The target is a STAS/SEC14 domain-containing protein from an unclassified Maricaulis.

Target sequence: MQDNRFGFRIDQDAEHGLVTQEIWGVTTPEGLADSAQALGEVCEQNRWPRILMLVSRSDARFSPAQFIAMFEGFVTAFPYVRRIAYTLDLEAHDTEQMLLDTLAWRHQIKVGFFDDVAQARRWVTAS

Starting minibinder sequence: MFDLLGFTRREIEEYFEDLEEDQDDYLEDRERSGEIDPEQRRRRKEILREVREDFEEEYEEAREEAERERRR

Folding the sequences together gives this model.
């Protein structure tokens, strides 16, 4: 059974100071905002520096502008976040990668892009 | 979620001017390391310009919607 219903899950790994969020389904601007708010609530509580975003199963239906607004607000609100890994289809998301590279440089955040979850997890938890 | 109407048009313009400058610094660093060539640098600059245009369009649409709500 296959459906495109939007959803997300957040996991916390205290050993590595890592918050993981997986997002799937048709992700509208409202869905992007809901997932960012939920992630922010966790980050507010733990104040950990590492985030792993598993977004390869997300069908993004938001504009680059909507993403920029969300990203800027998030990193401004949680300045202790220093390292973010994204898992996504690298070939399909060239624009998003270029945007995130620029935004990460601006905010002095380390950002990495991977098509493999295990590789992304190793990278984001590396010292 | 961010409220785009919390910003003036001038603030958005300054944001993108600063972002474009930061991108230039980043791309210069990447080109020096050999990770990108001049054509890739031009393509990335074009992408950011397109994103800026889309952002400004969405901002203007939000302003127009707010105007309509005040006049209903």
């Amino acid at each position: 059974m296959q459906d495109n219903r939007f959803g997300f899950r957040i996991d916390q790994d205290a050993e590595h100071g890592l918050v993981t969020q997986e997002i799937w389904g048709v992700t509208t601007p409202e869905g992007l905002a809901d997932s960012a708010q939920a992630l922010g609530e966790v980050c507010e509580q733990n104040r950990w520096p590492r985030i792993l975003m598993l977004v390869s199963r997300s069908d993004a239906r938001f504009s680059p502008a909507q993403f920029i607004a969300m990203f800027e607000g998030f990193v401004t609100a949680f300045p202790y976040v220093r390292r973010i890994a994204y898992t996504l289809d690298l070939e399909a998301h060239d624009t998003e990668q270029m945007l995130l590279d620029t935004l990460a440089w601006r905010h002095q955040i380390k950002v990495g892009f991977f098509d493999d979850v295990a590789q992304a997890r190793r990278w984001v938890t590396a010292s | 979620m961010f409220d785009l109407l919390g910003f003036t048009r001038r603030e958005i313009e300054e944001y993108f001017e600063d972002l474009e400058e930061d991108q230039d610094d980043y791309l210069e660093d990447r080109e020096r390391s050999g990770e990108i060539d001049p054509e890739q640098r031009r393509r990335r600059k074009e992408i950011l310009r397109e994103v800026r245009e889309d952002f400004e369009e969405e901002y203007e649409e939000a302003r127009e919607e707010a105007e309509r709500e005040r006049r209903r």

Every structure and outcome here was computed, and none was measured in an assay.

## Trial 1: Positions 2 and 29

The binder swaps F2->K and D29->M left computed binding about the same. F2, in the opening loop, had rested against target A69 and E72, but lysine found no lasting partner. On the first helix, M29 reached target W105, which aspartate had not. Binder M1 and Y15 also lost contacts, so gains and losses may have cancelled.

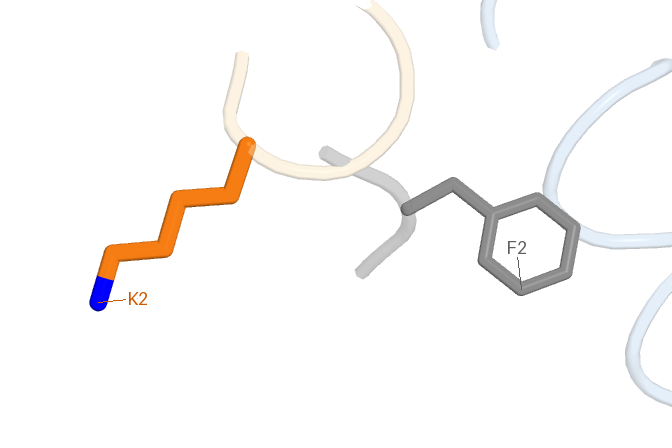
F2->K, with the old binder overlaid on the new pose and no target residue near enough to draw (close-ups show old side chains in gray, new in orange and target residues in blue). Each close-up shows one of several predicted models, with close polar atoms joined by dashes; some don't hold up in repeat predictions, and the text doesn't count them.

## Trial 2: Positions 2 and 55

The calculation was essentially indifferent to F2->M with F55->M. M2 lost the hold on target A69 and E72. On the second helix, M55 kept target A65 but gave up I68. Neither aromatic ring appeared essential.

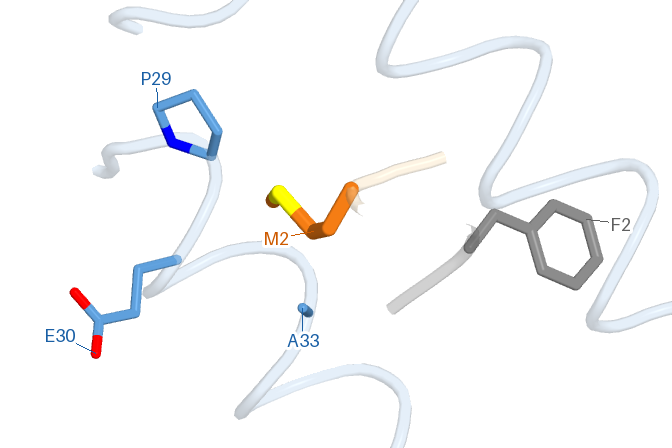
F2->M, with the old binder overlaid on the new pose, near target P29, E30 and A33.

## Trial 3: Positions 2 and 30

With F2->W and R30->K, computed binding held steady. Tryptophan lay against target A69 and E72 as phenylalanine had. K30, on the first helix, kept the positive charge but lost the salt bridge to target D101, suggesting that this bridge was dispensable.

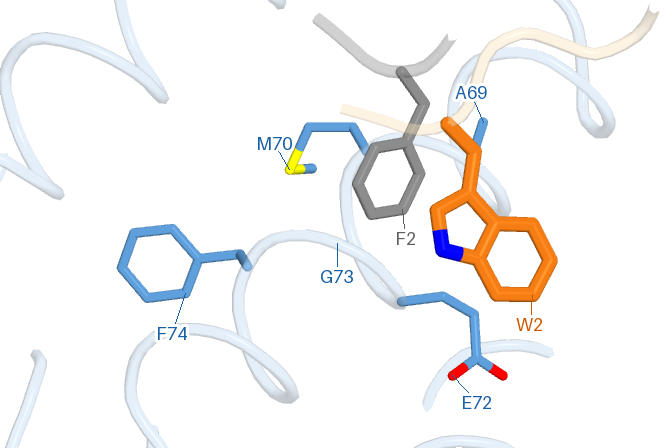
F2->W beside target A69, M70, E72, G73 and F74.

## Trial 4: Position 25

D25->E made no clear difference to computed binding. Both acids leaned on target W105 from the first helix, and the extra methylene found no new partner.

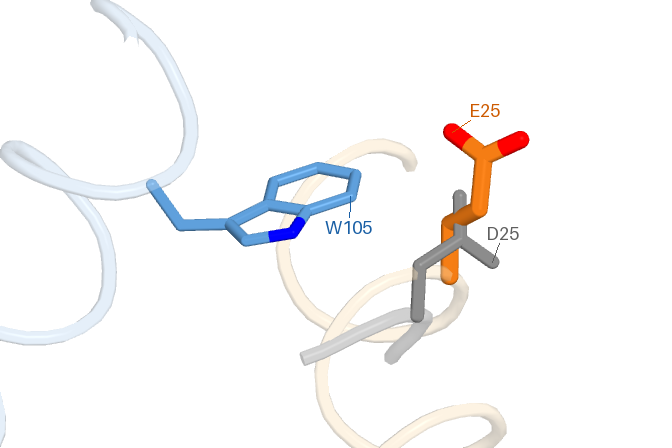
D25->E beside target W105.

## Trial 5: Positions 15 and 58

Y15->I with E58->V was neither favored nor disfavored. On the first helix, Y15 had touched target I68, E72 and R106 and hydrogen-bonded to E72, whereas isoleucine simply touched A69 and E72. On the second, V58 could not keep glutamate's hydrogen bond to target S63.

The pose shifted, bringing binder F7, F16 and L48 against target A69, A65 and L99, respectively, while the opening loop lost contacts. The new nonpolar packing may have offset the losses.

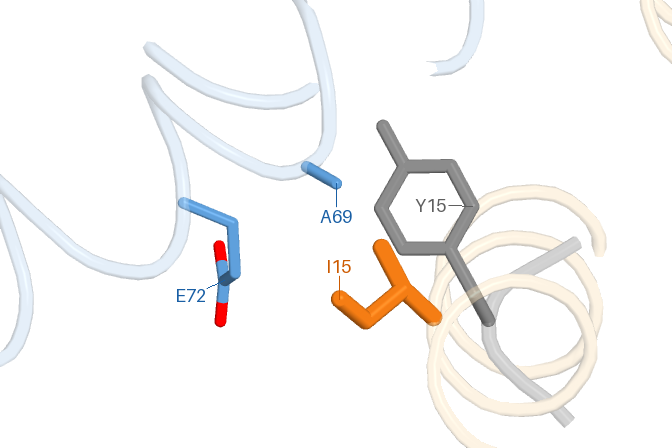
Y15->I, with the old binder overlaid on the new pose, beside target A69 and E72.

## Trial 6: Position 26

Computed binding stayed level after Y26->W. This first-helix tyrosine had lain against target D101 and W105 and hydrogen-bonded to D101. Tryptophan kept only W105, so the hydroxyl's bond seemed replaceable.

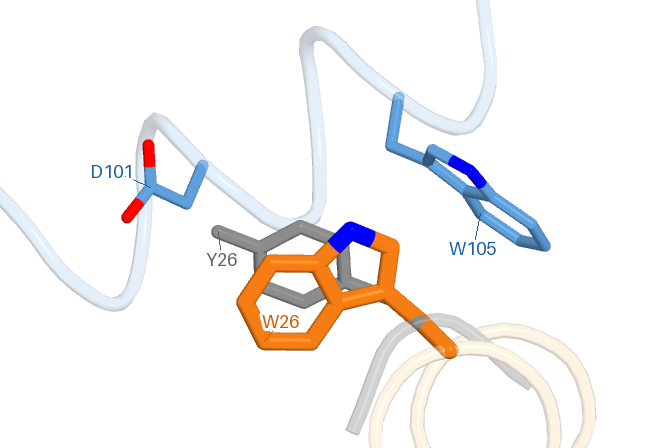
Y26->W beside target D101 and W105.

## Trial 7: Positions 13 and 26

Pairing E13->D with Y26->W left the prediction about where it was. Position 13, on the first helix, engaged the target with neither acid. W26 touched both target D101 and W105 this time, still without the hydrogen bond, and binder M1 left target A33.

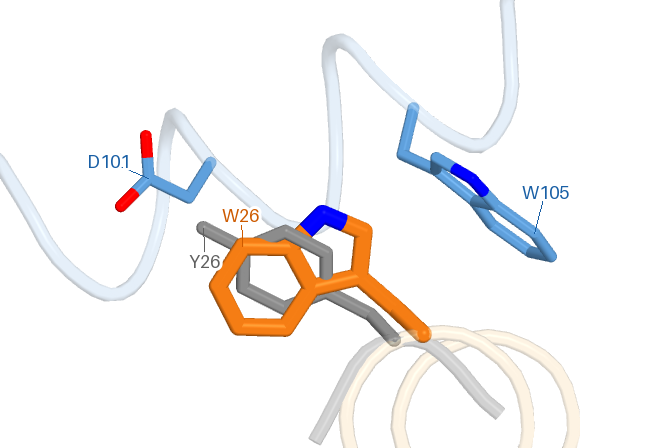
Y26->W beside target D101 and W105.

## Trial 8: Positions 19 and 29

L19->M and D29->E had little effect on computed binding. From the first helix, methionine kept leucine's contacts with target T102 and R106 and added L103, while E29 only grazed target W105. Another sizeable hydrophobic residue evidently fitted at 19.

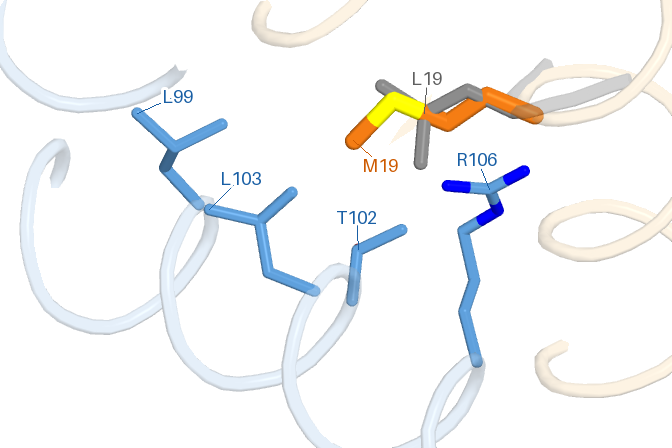
L19->M among target L99, T102, L103 and R106.

## Trial 9: Positions 26 and 47

The calculation showed no real preference for or against Y26->F with I47->Y. F26 lay against target D101 and W105 without a hydroxyl, again suggesting that the ring mattered more than the hydrogen bond. On the second helix, Y47 kept target T95 and traded M98 for L99.

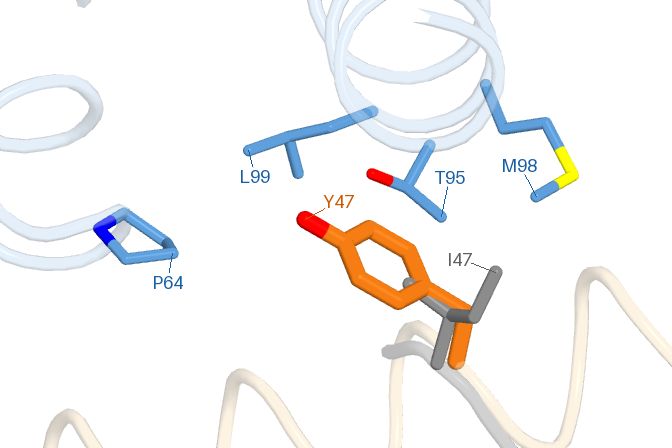
I47->Y among target P64, T95, M98 and L99.

## Trial 10: Position 48

L48->A was disfavored by the calculation. This second-helix leucine had only brushed target L99, and the alanine variant could not be placed reliably on the target. So light a contact hardly explains the drop. Leucine's bulk may have supported neighboring side chains or the pairing of the binder's helices.

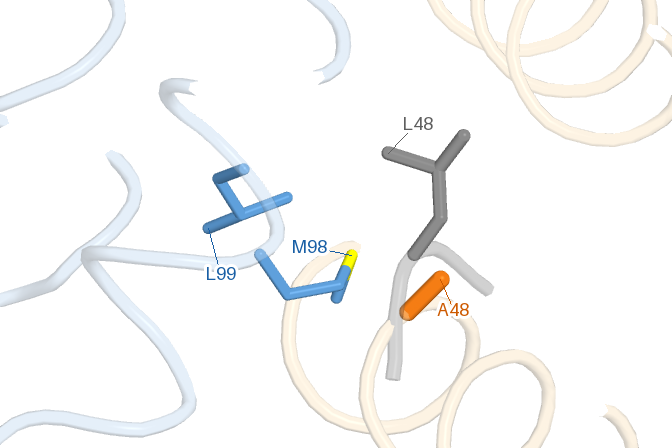
L48->A near target M98 and L99.

## Trial 11: Position 18

D18->H left computed binding roughly unchanged. The first-helix aspartate had made only glancing contact with target R106. The variant's pose was uncertain, so histidine's role could not be read, and the starting design remained the best design so far.

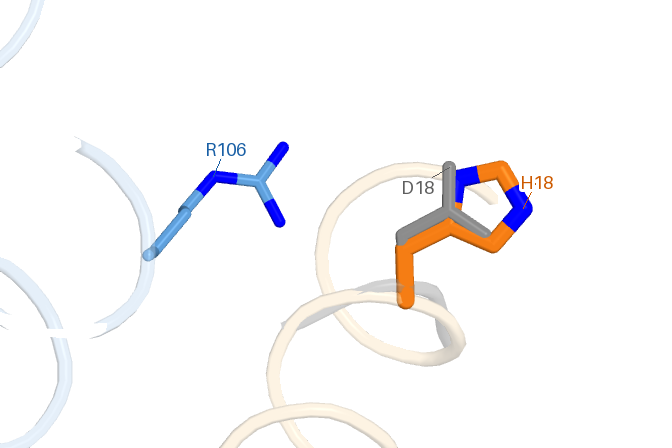
D18->H near target R106.

## Trial 12: Positions 22 and 26

Computed binding went up with D22->N and Y26->W. On the first helix, D22 had touched target W105 and formed a salt bridge with R106. Neutral asparagine lay against R106 alone. W26 covered target D101 and W105 without tyrosine's hydrogen bond, and binder M1 lost target A33 and M70.

Since Y26->W alone had changed little, the gain probably came from N22 or from the combination, though the contacts do not explain it. Both swaps were carried forward in the best design so far.

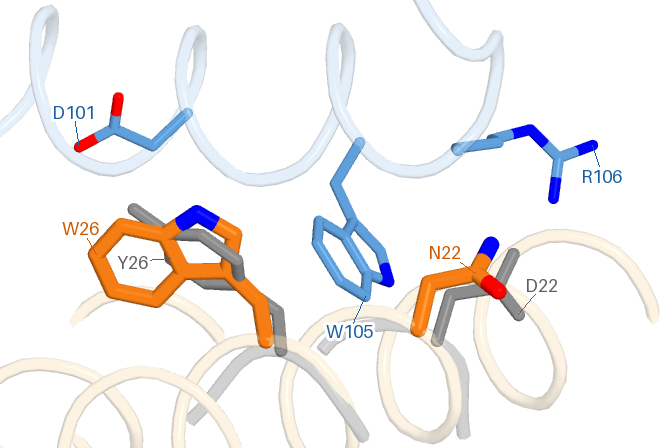
Y26->W and D22->N beside target D101, W105 and R106.

## Trial 13: Positions 19 and 44

L19->A with R44->F sent computed binding sharply down. L19 had by now been resting on target T102 and L103. R44, on the second helix, had laid its long side chain against target M98 and formed a salt bridge with D101.

The variant had no trustworthy pose. Alanine offers little hydrophobic surface and phenylalanine cannot pair with an acid, so either swap, or both, could have been responsible.

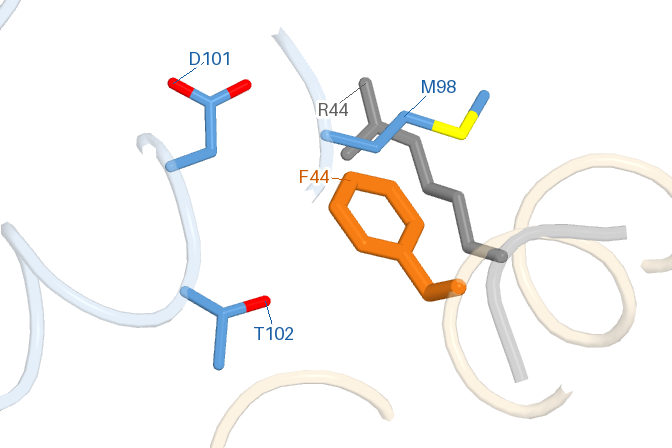
R44->F near target M98, D101 and T102.

## Trial 14: Position 48

L48->F was strongly favored by the calculation. Where leucine had skimmed target L99, phenylalanine settled against M98, whose flexible, sulfur-containing side chain suits an aromatic ring. Elsewhere, binder N22 gained a hydrogen bond to target R106, I47 reached target D94, and V51 met target M98.

Together with the alanine result, this suggested that bulk at 48 helped seat the binder. F48 joined the best design so far.

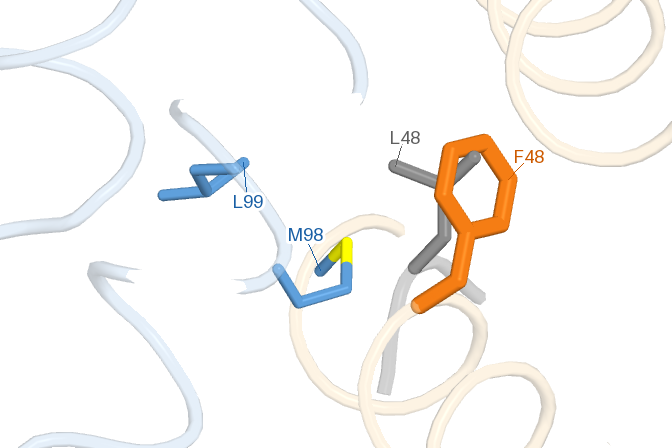
L48->F beside target M98 and L99.

## Trial 15: Positions 22 and 55

Computed binding fell with N22->D and F55->L. Aspartate replaced the hydrogen bond to target R106 with a salt bridge, and L55 touched target P64 and I68 as well as phenylalanine's partner, A65. These seemingly attractive contacts do not explain the decline.

The result agreed with trial 12 in hinting that asparagine suited position 22, perhaps because an amide costs less to strip of water, but L55 could also have been the cause. Neither swap was kept.

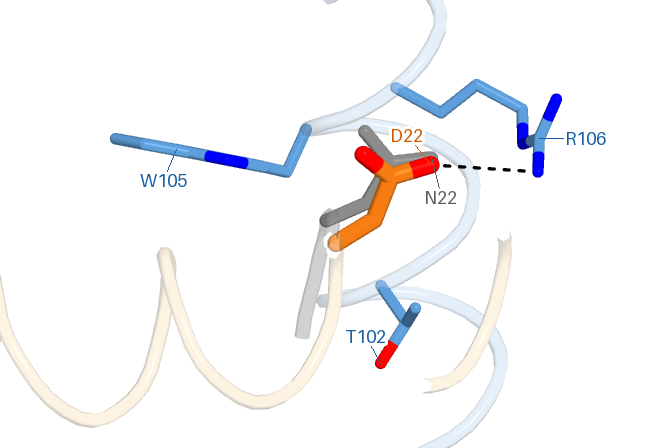
N22->D beside target T102, W105 and R106.

## Trial 16: Positions 23 and 47

The calculation favored Q23->L with I47->L. On the first helix, L23 met target T102 as glutamine had, now offering a wholly nonpolar side chain to a residue that carries a methyl group. L47 kept target D94 but let go of T95 and M98, while binder V51 moved from target M98 to L99.

Better hydrophobic cover of T102 or an easier fit along the second helix could account for the gain, and neither swap was tested alone. Both were kept.

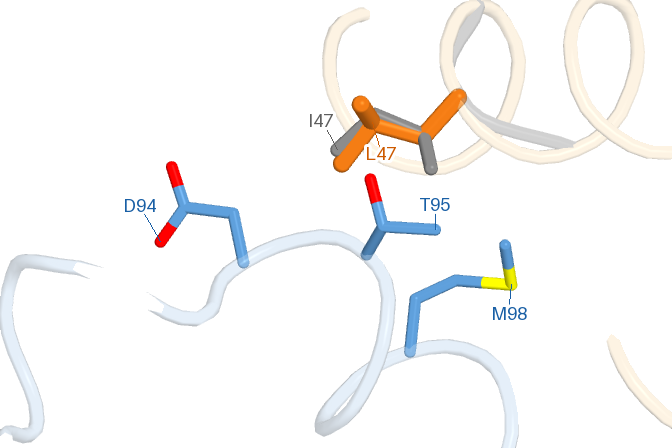
I47->L near target D94, T95 and M98.

## What the target wants

The best design overall carried D22->N, Q23->L, Y26->W, I47->L and L48->F. It had a confidently modelled interface and far better computed binding than the start.

Final sequence: MFDLLGFTRREIEEYFEDLEENLDDWLEDRERSGEIDPEQRRRRKELFREVREDFEEEYEEAREEAERERRR

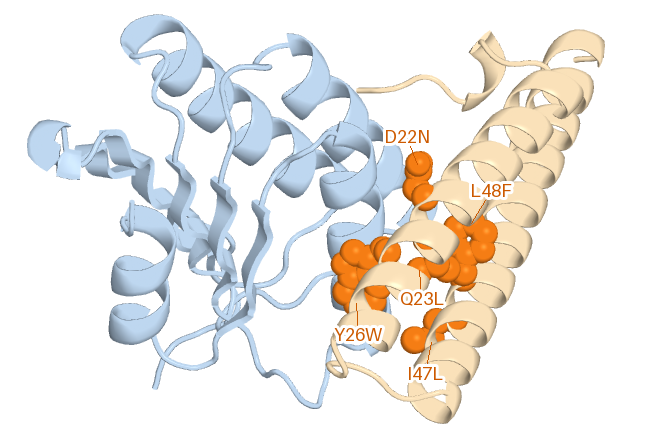
The final complex, with the target in pale blue, the binder in pale orange and the side chains changed from the start as orange spheres.

The predictions favor a binder that covers the target's helical stretch from D94 to R106 with substantial, mostly nonpolar side chains. The clearest preference is phenylalanine at binder position 48, against target M98, flanked by L47 and V51. Position 19 takes leucine or methionine at target T102, and position 26 accepts any aromatic tried against target D101 and W105. Leucines at 23 and 47 are favored as a pair.

Among polar binder residues, the predictions support keeping R44 opposite target D101 and N22 opposite target R106, though neither was tested alone. Binder F2, Y15, F55 and E58 extend the interface over the target's S63 to E72 region, but each was replaced in some variant without a net computed cost.

The changes to avoid, by these predictions, are alanine at 48, alanine at 19 combined with phenylalanine at 44, and aspartate at 22 combined with leucine at 55. An added contact or salt bridge is not by itself a reason to expect tighter binding.